User: The target is a response regulator from Bacteroidota.

Target sequence: MMELRSRKILVVDDEPDIVEILTYNLEKENFTVFKAYSGEECITSAIDNNPDMIILDIRMPGMTGIEACRTLRLNKTFENTPILFLTADSDEYTTMNAFDAGGSHFITKPIKPSILVSIIKELTKKEIG

Starting binder: MSEELKQHIIKVSEFQRKVMKKIRKAKKKYGPNSPKVKRLIKKFKIANKMVQEALKVLEKLLENPTPEAIKEMKKLLKAQKKKLKKLQQ

Structure prediction before any mutation:
Amino acid sequence: MMELRSRKILVVDDEPDIVEILTYNLEKENFTVFKAYSGEECITSAIDNNPDMIILDIRMPGMTGIEACRTLRLNKTFENTPILFLTADSDEYTTMNAFDAGGSHFITKPIKPSILVSIIKELTKKEIG
Amino acid sequence: MSEELKQHIIKVSEFQRKVMKKIRKAKKKYGPNSPKVKRLIKKFKIANKMVQEALKVLEKLLENPTPEAIKEMKKLLKAQKKKLKKLQQ
Repeated sequence: MMELRSRKILVVDDEPDIVEILTYNLEKENFTVFKAYSGEECITSAIDNNPDMIILDIRMPGMTGIEACRTLRLNKTFENTPILFLTADSDEYTTMNAFDAGGSHFITKPIKPSILVSIIKELTKKEIG
Repeated sequence: MSEELKQHIIKVSEFQRKVMKKIRKAKKKYGPNSPKVKRLIKKFKIANKMVQEALKVLEKLLENPTPEAIKEMKKLLKAQKKKLKKLQQ
């Protein structure tokens, strides 16, 4: 029946190569992927596509990932949407600010895409049976 | 086997979210430099290190699931589950 649908993942990073390789690896695992290349695009794409999870870089020109996350959390639609930060910044201050903005998880780059997708698959398994 | 480590990482991240909410409330109630806030920040920092350590072990295991990597994973899981329980007290 319609019990299983493709999970929708929004991938957000200002580096196009990162977005493309994550998209490729996620689509191989049957995720539907939406792409954004800025914090502003993150917000518009989230509203347009209502993703089940957002993968979000912190350091982007203009609106940062932390600012985008905070903005999304003001919208009731995204109150509980898992937001996974993927970032080169691993210092404790950055990590605390990410969670304070409403982030769900925090993973530092570099990480192999296959490892990241494995974690994403585990995160998307959490359905109450 | 690697599923258990991934589930643990997720659980520690959920703990970090909960502690951050407590930090916000404690800052408002007691001030940002209070002993309560400092203790909660320490718990957050310990959990953050736990996640970083677990991710490194997960990466090693998924790339090269040798008996040694599996043993390292099991040892880490046992230690971190105990540590997380203590932090949640």

Model: All structures and outcomes here are computational predictions, not measurements.

User: Briefly: Lys6Arg with Gln16Arg, in the binder's first helix, and binding?

Model: Predicted to impair it greatly. Arg6 gains a salt bridge to target Glu122 but loses lysine's hydrogen bond to Ser118. Arg16 reaches the backbone of target Phe106 and still lies against Phe99, where a charge may be unwelcome. Either mutation could be responsible.

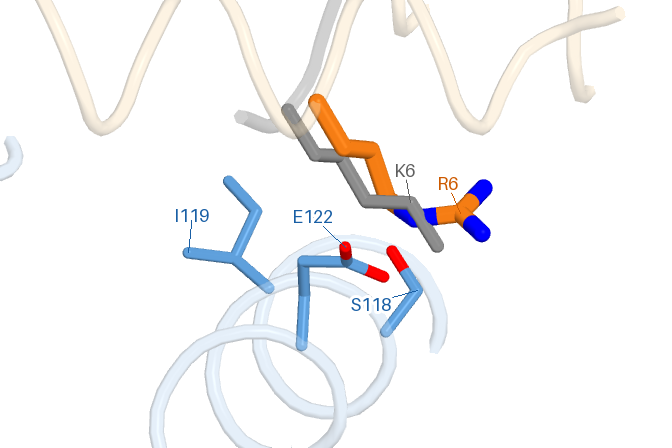
Lys6Arg near target Ser118, Ile119 and Glu122, with the old side chain gray, the new orange and target residues blue. Each close-up shows one of several predicted models, with close polar atoms joined by dashes; the text counts only contacts that most of the models share.

User: Is Gln52Val, in the second helix, likely to make the binder stickier?

Model: Yes, likely stickier. Glutamine only grazes target Ser90, whereas valine rests on Phe106, and binder Asn48 gains hydrogen bonds to the target. Covering the aromatic ring probably outweighs a lost salt bridge between binder Lys45 and target Glu92. This mutant becomes the parent sequence.

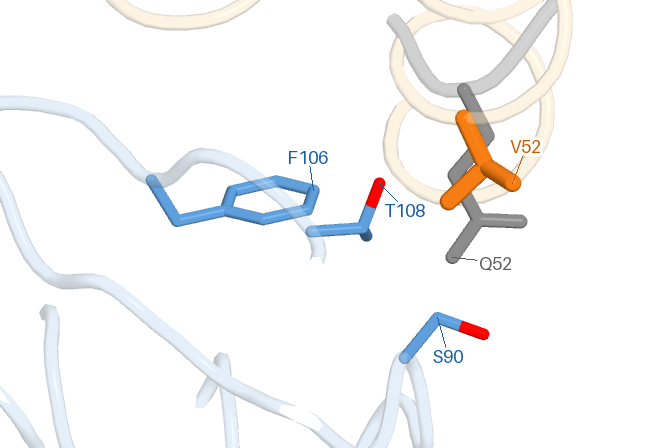
Gln52Val with target Ser90, Phe106 and Thr108.

User: If the parent sequence acquires Phe44Val and Glu59Gln, which way would binding move?

Model: Sharply downward, most likely. In the second helix, Phe44 spans target Thr95, Met96 and Phe99, while valine reaches only Met96. Gln59 touches target Ile115 as glutamate does. Lost hydrophobic coverage is the likelier cause, though the mutations aren't separated.

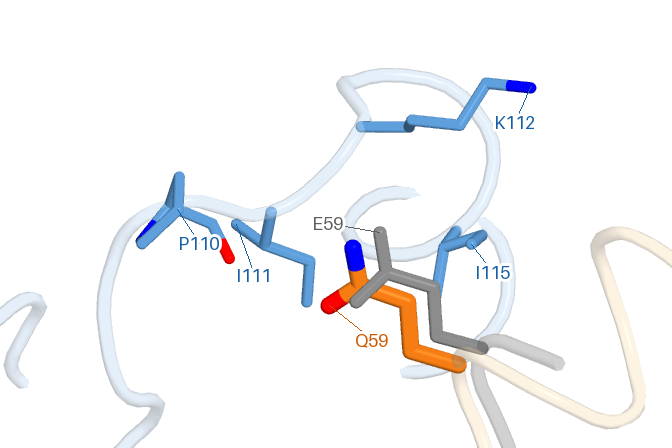
Glu59Gln with target Pro110, Ile111, Lys112 and Ile115.

User: Briefly: Lys49Arg and binding?

Model: No real effect is predicted. Lys49 has no lasting target contact, and arginine adds a salt bridge to target Glu92, perhaps too exposed to water to matter. The parent sequence stays.

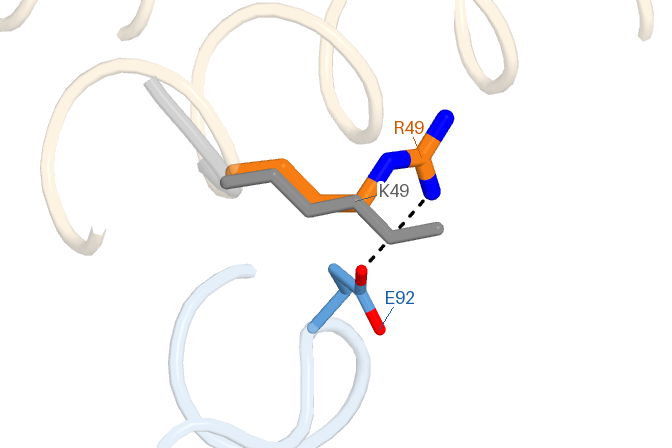
Lys49Arg with target Glu92.

User: Are Asn48Tyr and Leu55Gln likely to make the binder stickier?

Model: Yes, likely stickier. Mid-helix, Tyr48 keeps asparagine's contacts with target Glu92, Thr95 and Phe106, gives up a hydrogen bond to Thr95, and bonds to the loop backbone at Asp91 as well as Ser90. Gln55 retains leucine's contact with target Ile107 and adds hydrogen bonds to Thr108's side chain and backbone. Both plausibly satisfy polar groups while covering surface, and both enter the parent sequence.

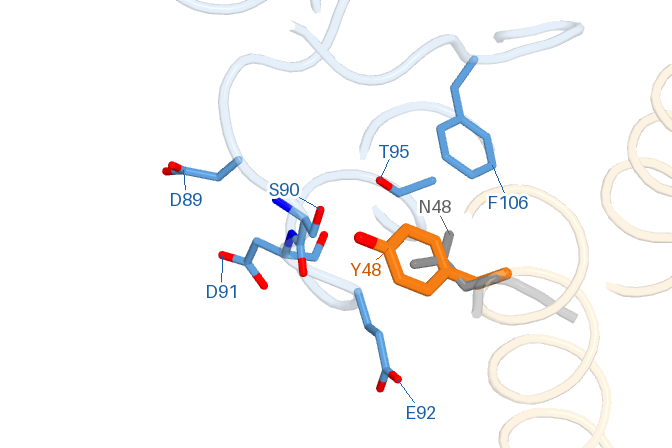
Asn48Tyr with target Asp89, Ser90, Asp91, Glu92, Thr95 and Phe106.

User: Suppose it acquires Arg24Asn and Leu62Gln. Where would binding go?

Model: Downward, most likely. Asn24, in the first helix, hydrogen-bonds to target Asp100 but cannot replace arginine's salt bridge. Gln62, late in the second, only brushes target Ile115, which leucine packs against. Either loss could matter.

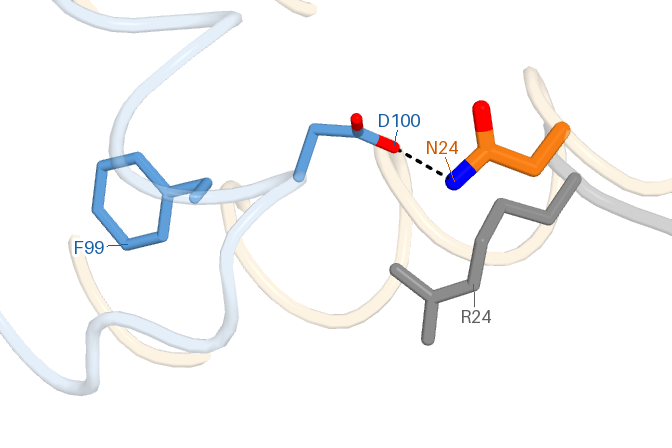
Arg24Asn with target Phe99 and Asp100.

User: Briefly: Ser13Val and binding?

Model: Predicted to impair it. Valine keeps serine's contact with target His105 and adds Phe99, while binder Gln7 loses packing against target Glu122. The contacts offer no clear explanation, though a branched side chain may sit awkwardly here.

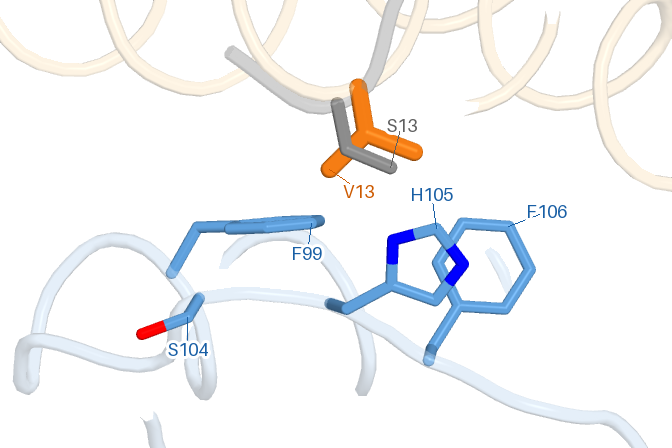
Ser13Val with target Phe99, Ser104, His105 and Phe106.

User: Would Phe44Tyr with Leu58Met make it stickier?

Model: No, likely far less sticky. Tyr44 adds hydrogen bonds to target Thr95 and Met96, but its hydroxyl may crowd a site suited to phenylalanine. Met58 shifts from target Ile119 to Ile115, and binder Val52 loses target Phe106. Neither mutation can be blamed alone.

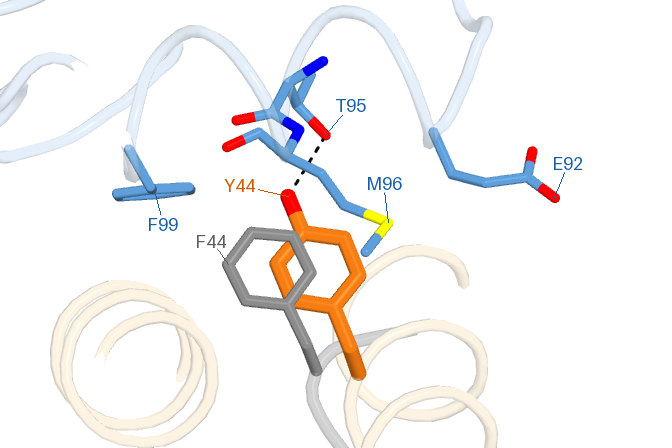
Phe44Tyr with target Glu92, Thr95, Met96 and Phe99.

User: If the parent sequence acquires Arg17Lys and Glu59Thr, which way would binding move?

Model: Probably nowhere. Lys17 lies against target Phe99 and Ser104 as arginine does, and Thr59 keeps the contact with target Ile115. Both positions seem to tolerate these swaps, but neither is kept.

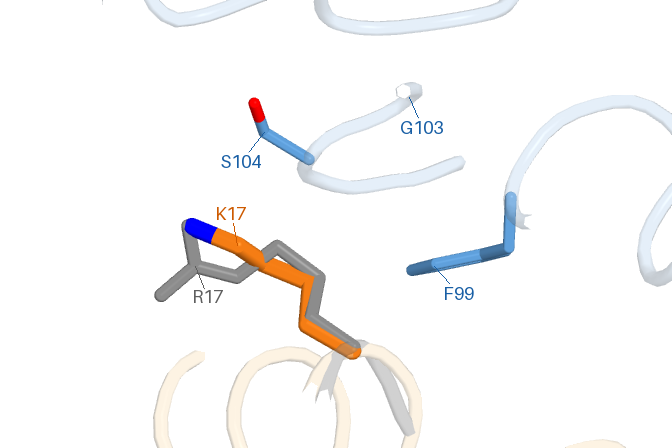
Arg17Lys with target Phe99, Gly103 and Ser104.

User: Briefly: Glu3Arg with Gln16Arg, and binding?

Model: Predicted to impair it greatly. Glu3 sits near the like-charged target Glu122, and Gln16 against Phe99, but the mutant cannot be placed reliably, so its contacts are unknown. Arg16 appears in two much poorer mutants, making it a suspect, though never tested alone.

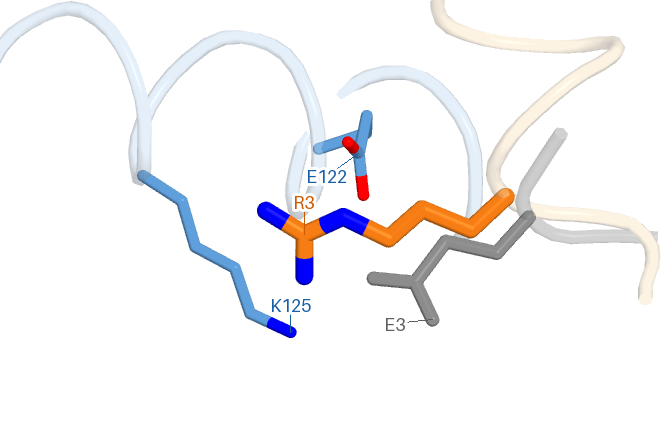
Glu3Arg with target Glu122 and Lys125.

User: Are Gln16Met and Leu62Met likely to make the binder stickier?

Model: Yes, likely stickier. Met16 touches target Phe106 as well as Phe99, and Met62 extends leucine's contact with target Ile115 to Ser118. Flexible, nonpolar methionine probably suits these hydrophobic surfaces, although the individual contributions are unknown. Both join the parent sequence.

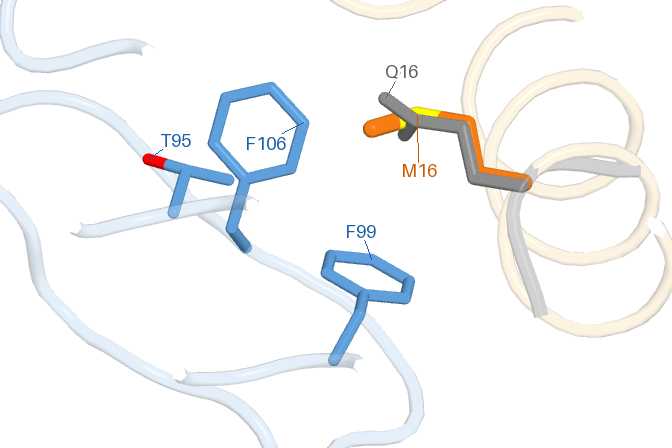
Gln16Met with target Thr95, Phe99 and Phe106.

User: And if it acquires Met20Arg, which way would binding move?

Model: Sharply downward, most likely. Arginine keeps methionine's contacts with target Met96, Phe99 and Asp100, and even forms a salt bridge to Asp100. Holding a charge against that largely hydrophobic helix face probably costs more than the bridge returns.

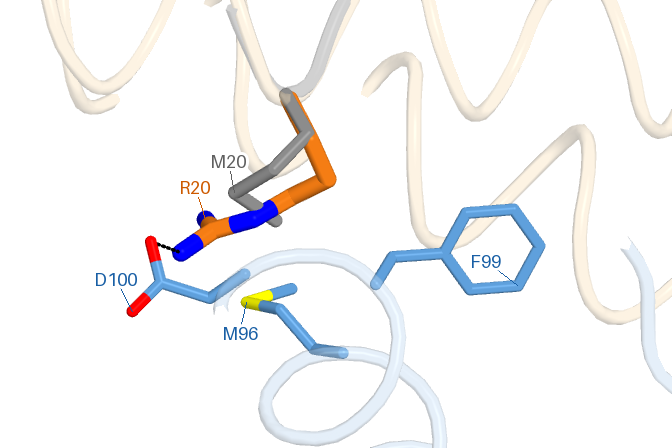
Met20Arg with target Met96, Phe99 and Asp100.

User: Briefly: Leu58Gln and binding?

Model: Predicted to impair it. Leucine rests on target Ile119, whereas glutamine moves to Ile115. Methionine makes the same shift in an earlier, poorer mutant, suggesting that leucine's fit against Ile119 matters beyond hydrophobicity alone.

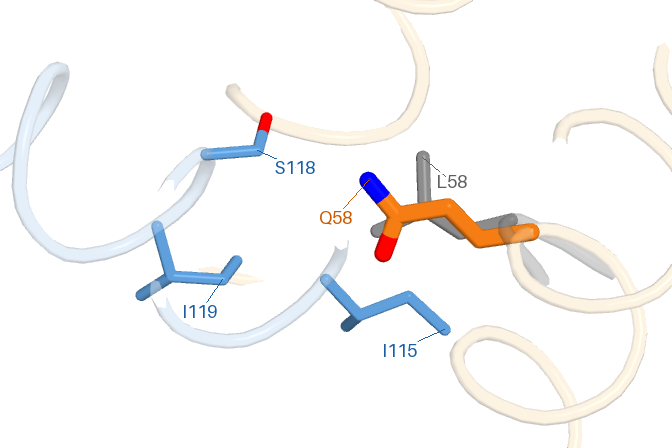
Leu58Gln with target Ile115, Ser118 and Ile119.

User: Would Tyr48Trp with Val51Met make it stickier?

Model: No, likely less sticky. Trp48 covers more of the target loop and hydrogen-bonds to Thr95, but loses tyrosine's bond to the Asp91 backbone. Met51 touches target Phe106 just as valine does. The lost bond or the combined bulk may be responsible.

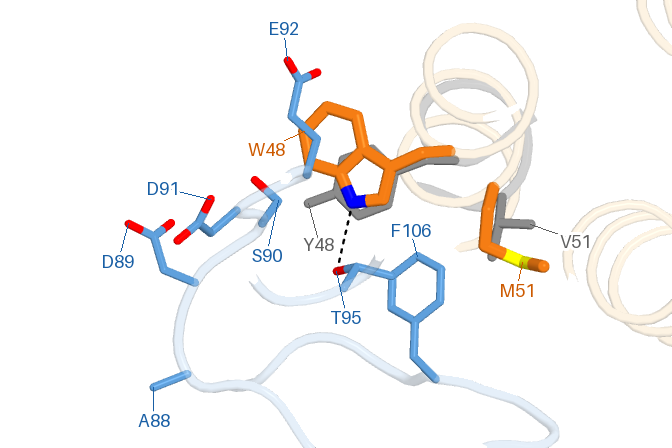
Tyr48Trp and Val51Met with target Ala88, Asp89, Ser90, Asp91, Glu92, Thr95 and Phe106.

User: Suppose the parent sequence acquires Ile10Val and Glu63Gln. Where would binding go?

Model: Downward, most likely. The shorter Val10 keeps target Leu123 and Lys126 but loses Glu122, as does binder Gln7. Neutral Gln63 gives up the salt bridge to target Lys112. Both changes plausibly loosen the interface.

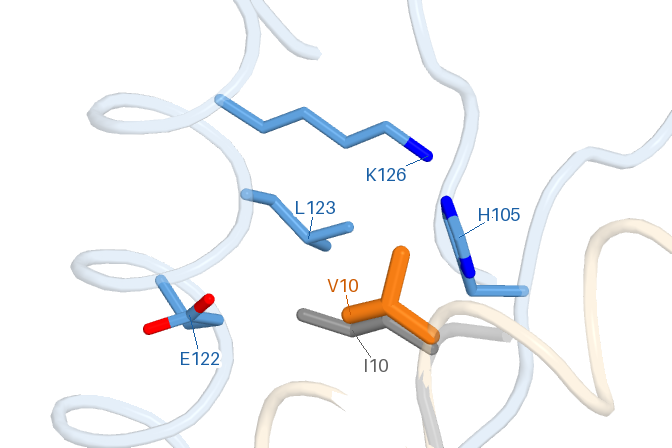
Ile10Val with target His105, Glu122, Leu123 and Lys126.

User: Briefly: Lys56Thr and binding?

Model: Essentially no predicted effect. Lysine only skims target Asp89 and threonine makes no lasting contact, so there seems little to lose. The parent sequence stays.

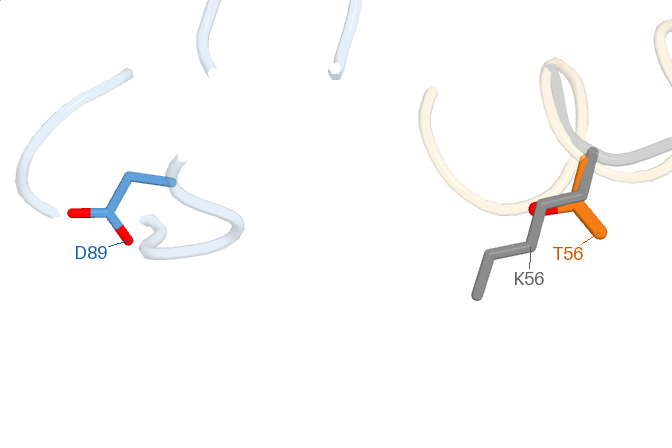
Lys56Thr with target Asp89.

User: Are Lys6Gln and Tyr48Lys likely to make the binder stickier?

Model: No, likely less sticky. Gln6 keeps the hydrogen bond to target Ser118 but loses Ile119. Lys48 bonds to the backbone of target Ser90 instead of Asp91 and no longer covers Glu92. Either reduction in packing might explain it.

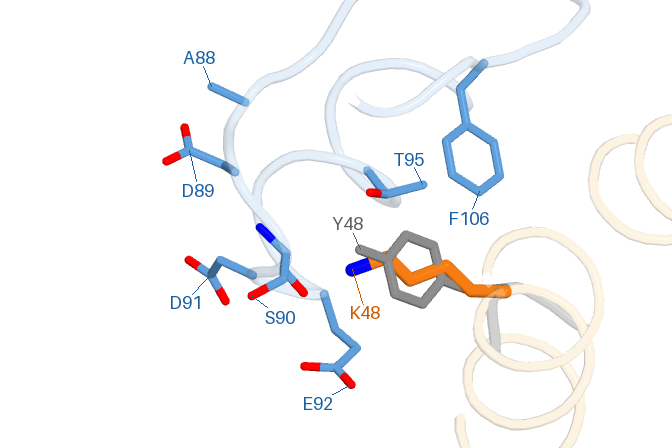
Tyr48Lys with target Ala88, Asp89, Ser90, Asp91, Glu92, Thr95 and Phe106.

User: Which design is best overall?

Model: The one carrying Gln16Met, Asn48Tyr, Gln52Val, Leu55Gln and Leu62Met. It is predicted to bind far better than the start, with a confidently modelled interface.

Final binder: MSEELKQHIIKVSEFMRKVMKKIRKAKKKYGPNSPKVKRLIKKFKIAYKMVVEAQKVLEKLMENPTPEAIKEMKKLLKAQKKKLKKLQQ

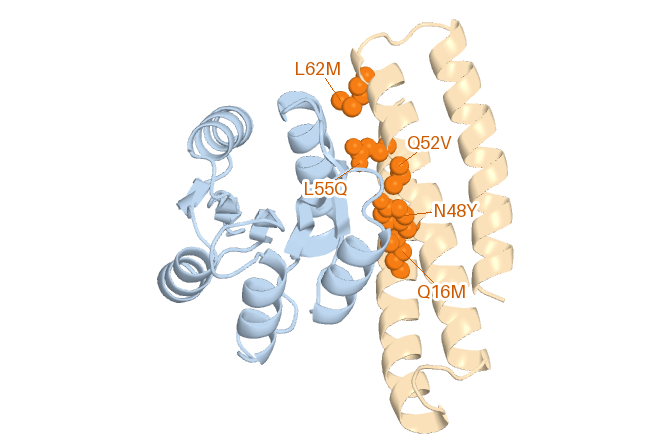
The final complex, with the target pale blue, the binder pale orange and side chains that differ from the start as orange spheres.

User: What does this target want from a binder?

Model: The predictions favor nonpolar coverage of target Met96, Phe99 and Phe106, supplied by binder Met16, Met20, Phe44, Val51 and Val52. On the target's last helix, they favor Ile10 against Leu123, Leu58 against Ile119 and Met62 against Ile115.

They also favor neutral hydrogen-bonding side chains nearby: binder Tyr48 at the target's Asp91 backbone and Gln55 at Thr108. Salt bridges from binder Arg24 to target Asp100 and binder Glu63 to target Lys112 look worth keeping, while binder positions 17, 49, 56 and 59 tolerate some change. Many of these preferences rest on paired mutations and remain tentative.

The predictions argue against arginine at binder position 20 and probably 16, valine at 13, and replacing Phe44, Tyr48 or Leu58. Above all, they disfavor putting a charge on the target's hydrophobic patch, even when it gains a salt bridge.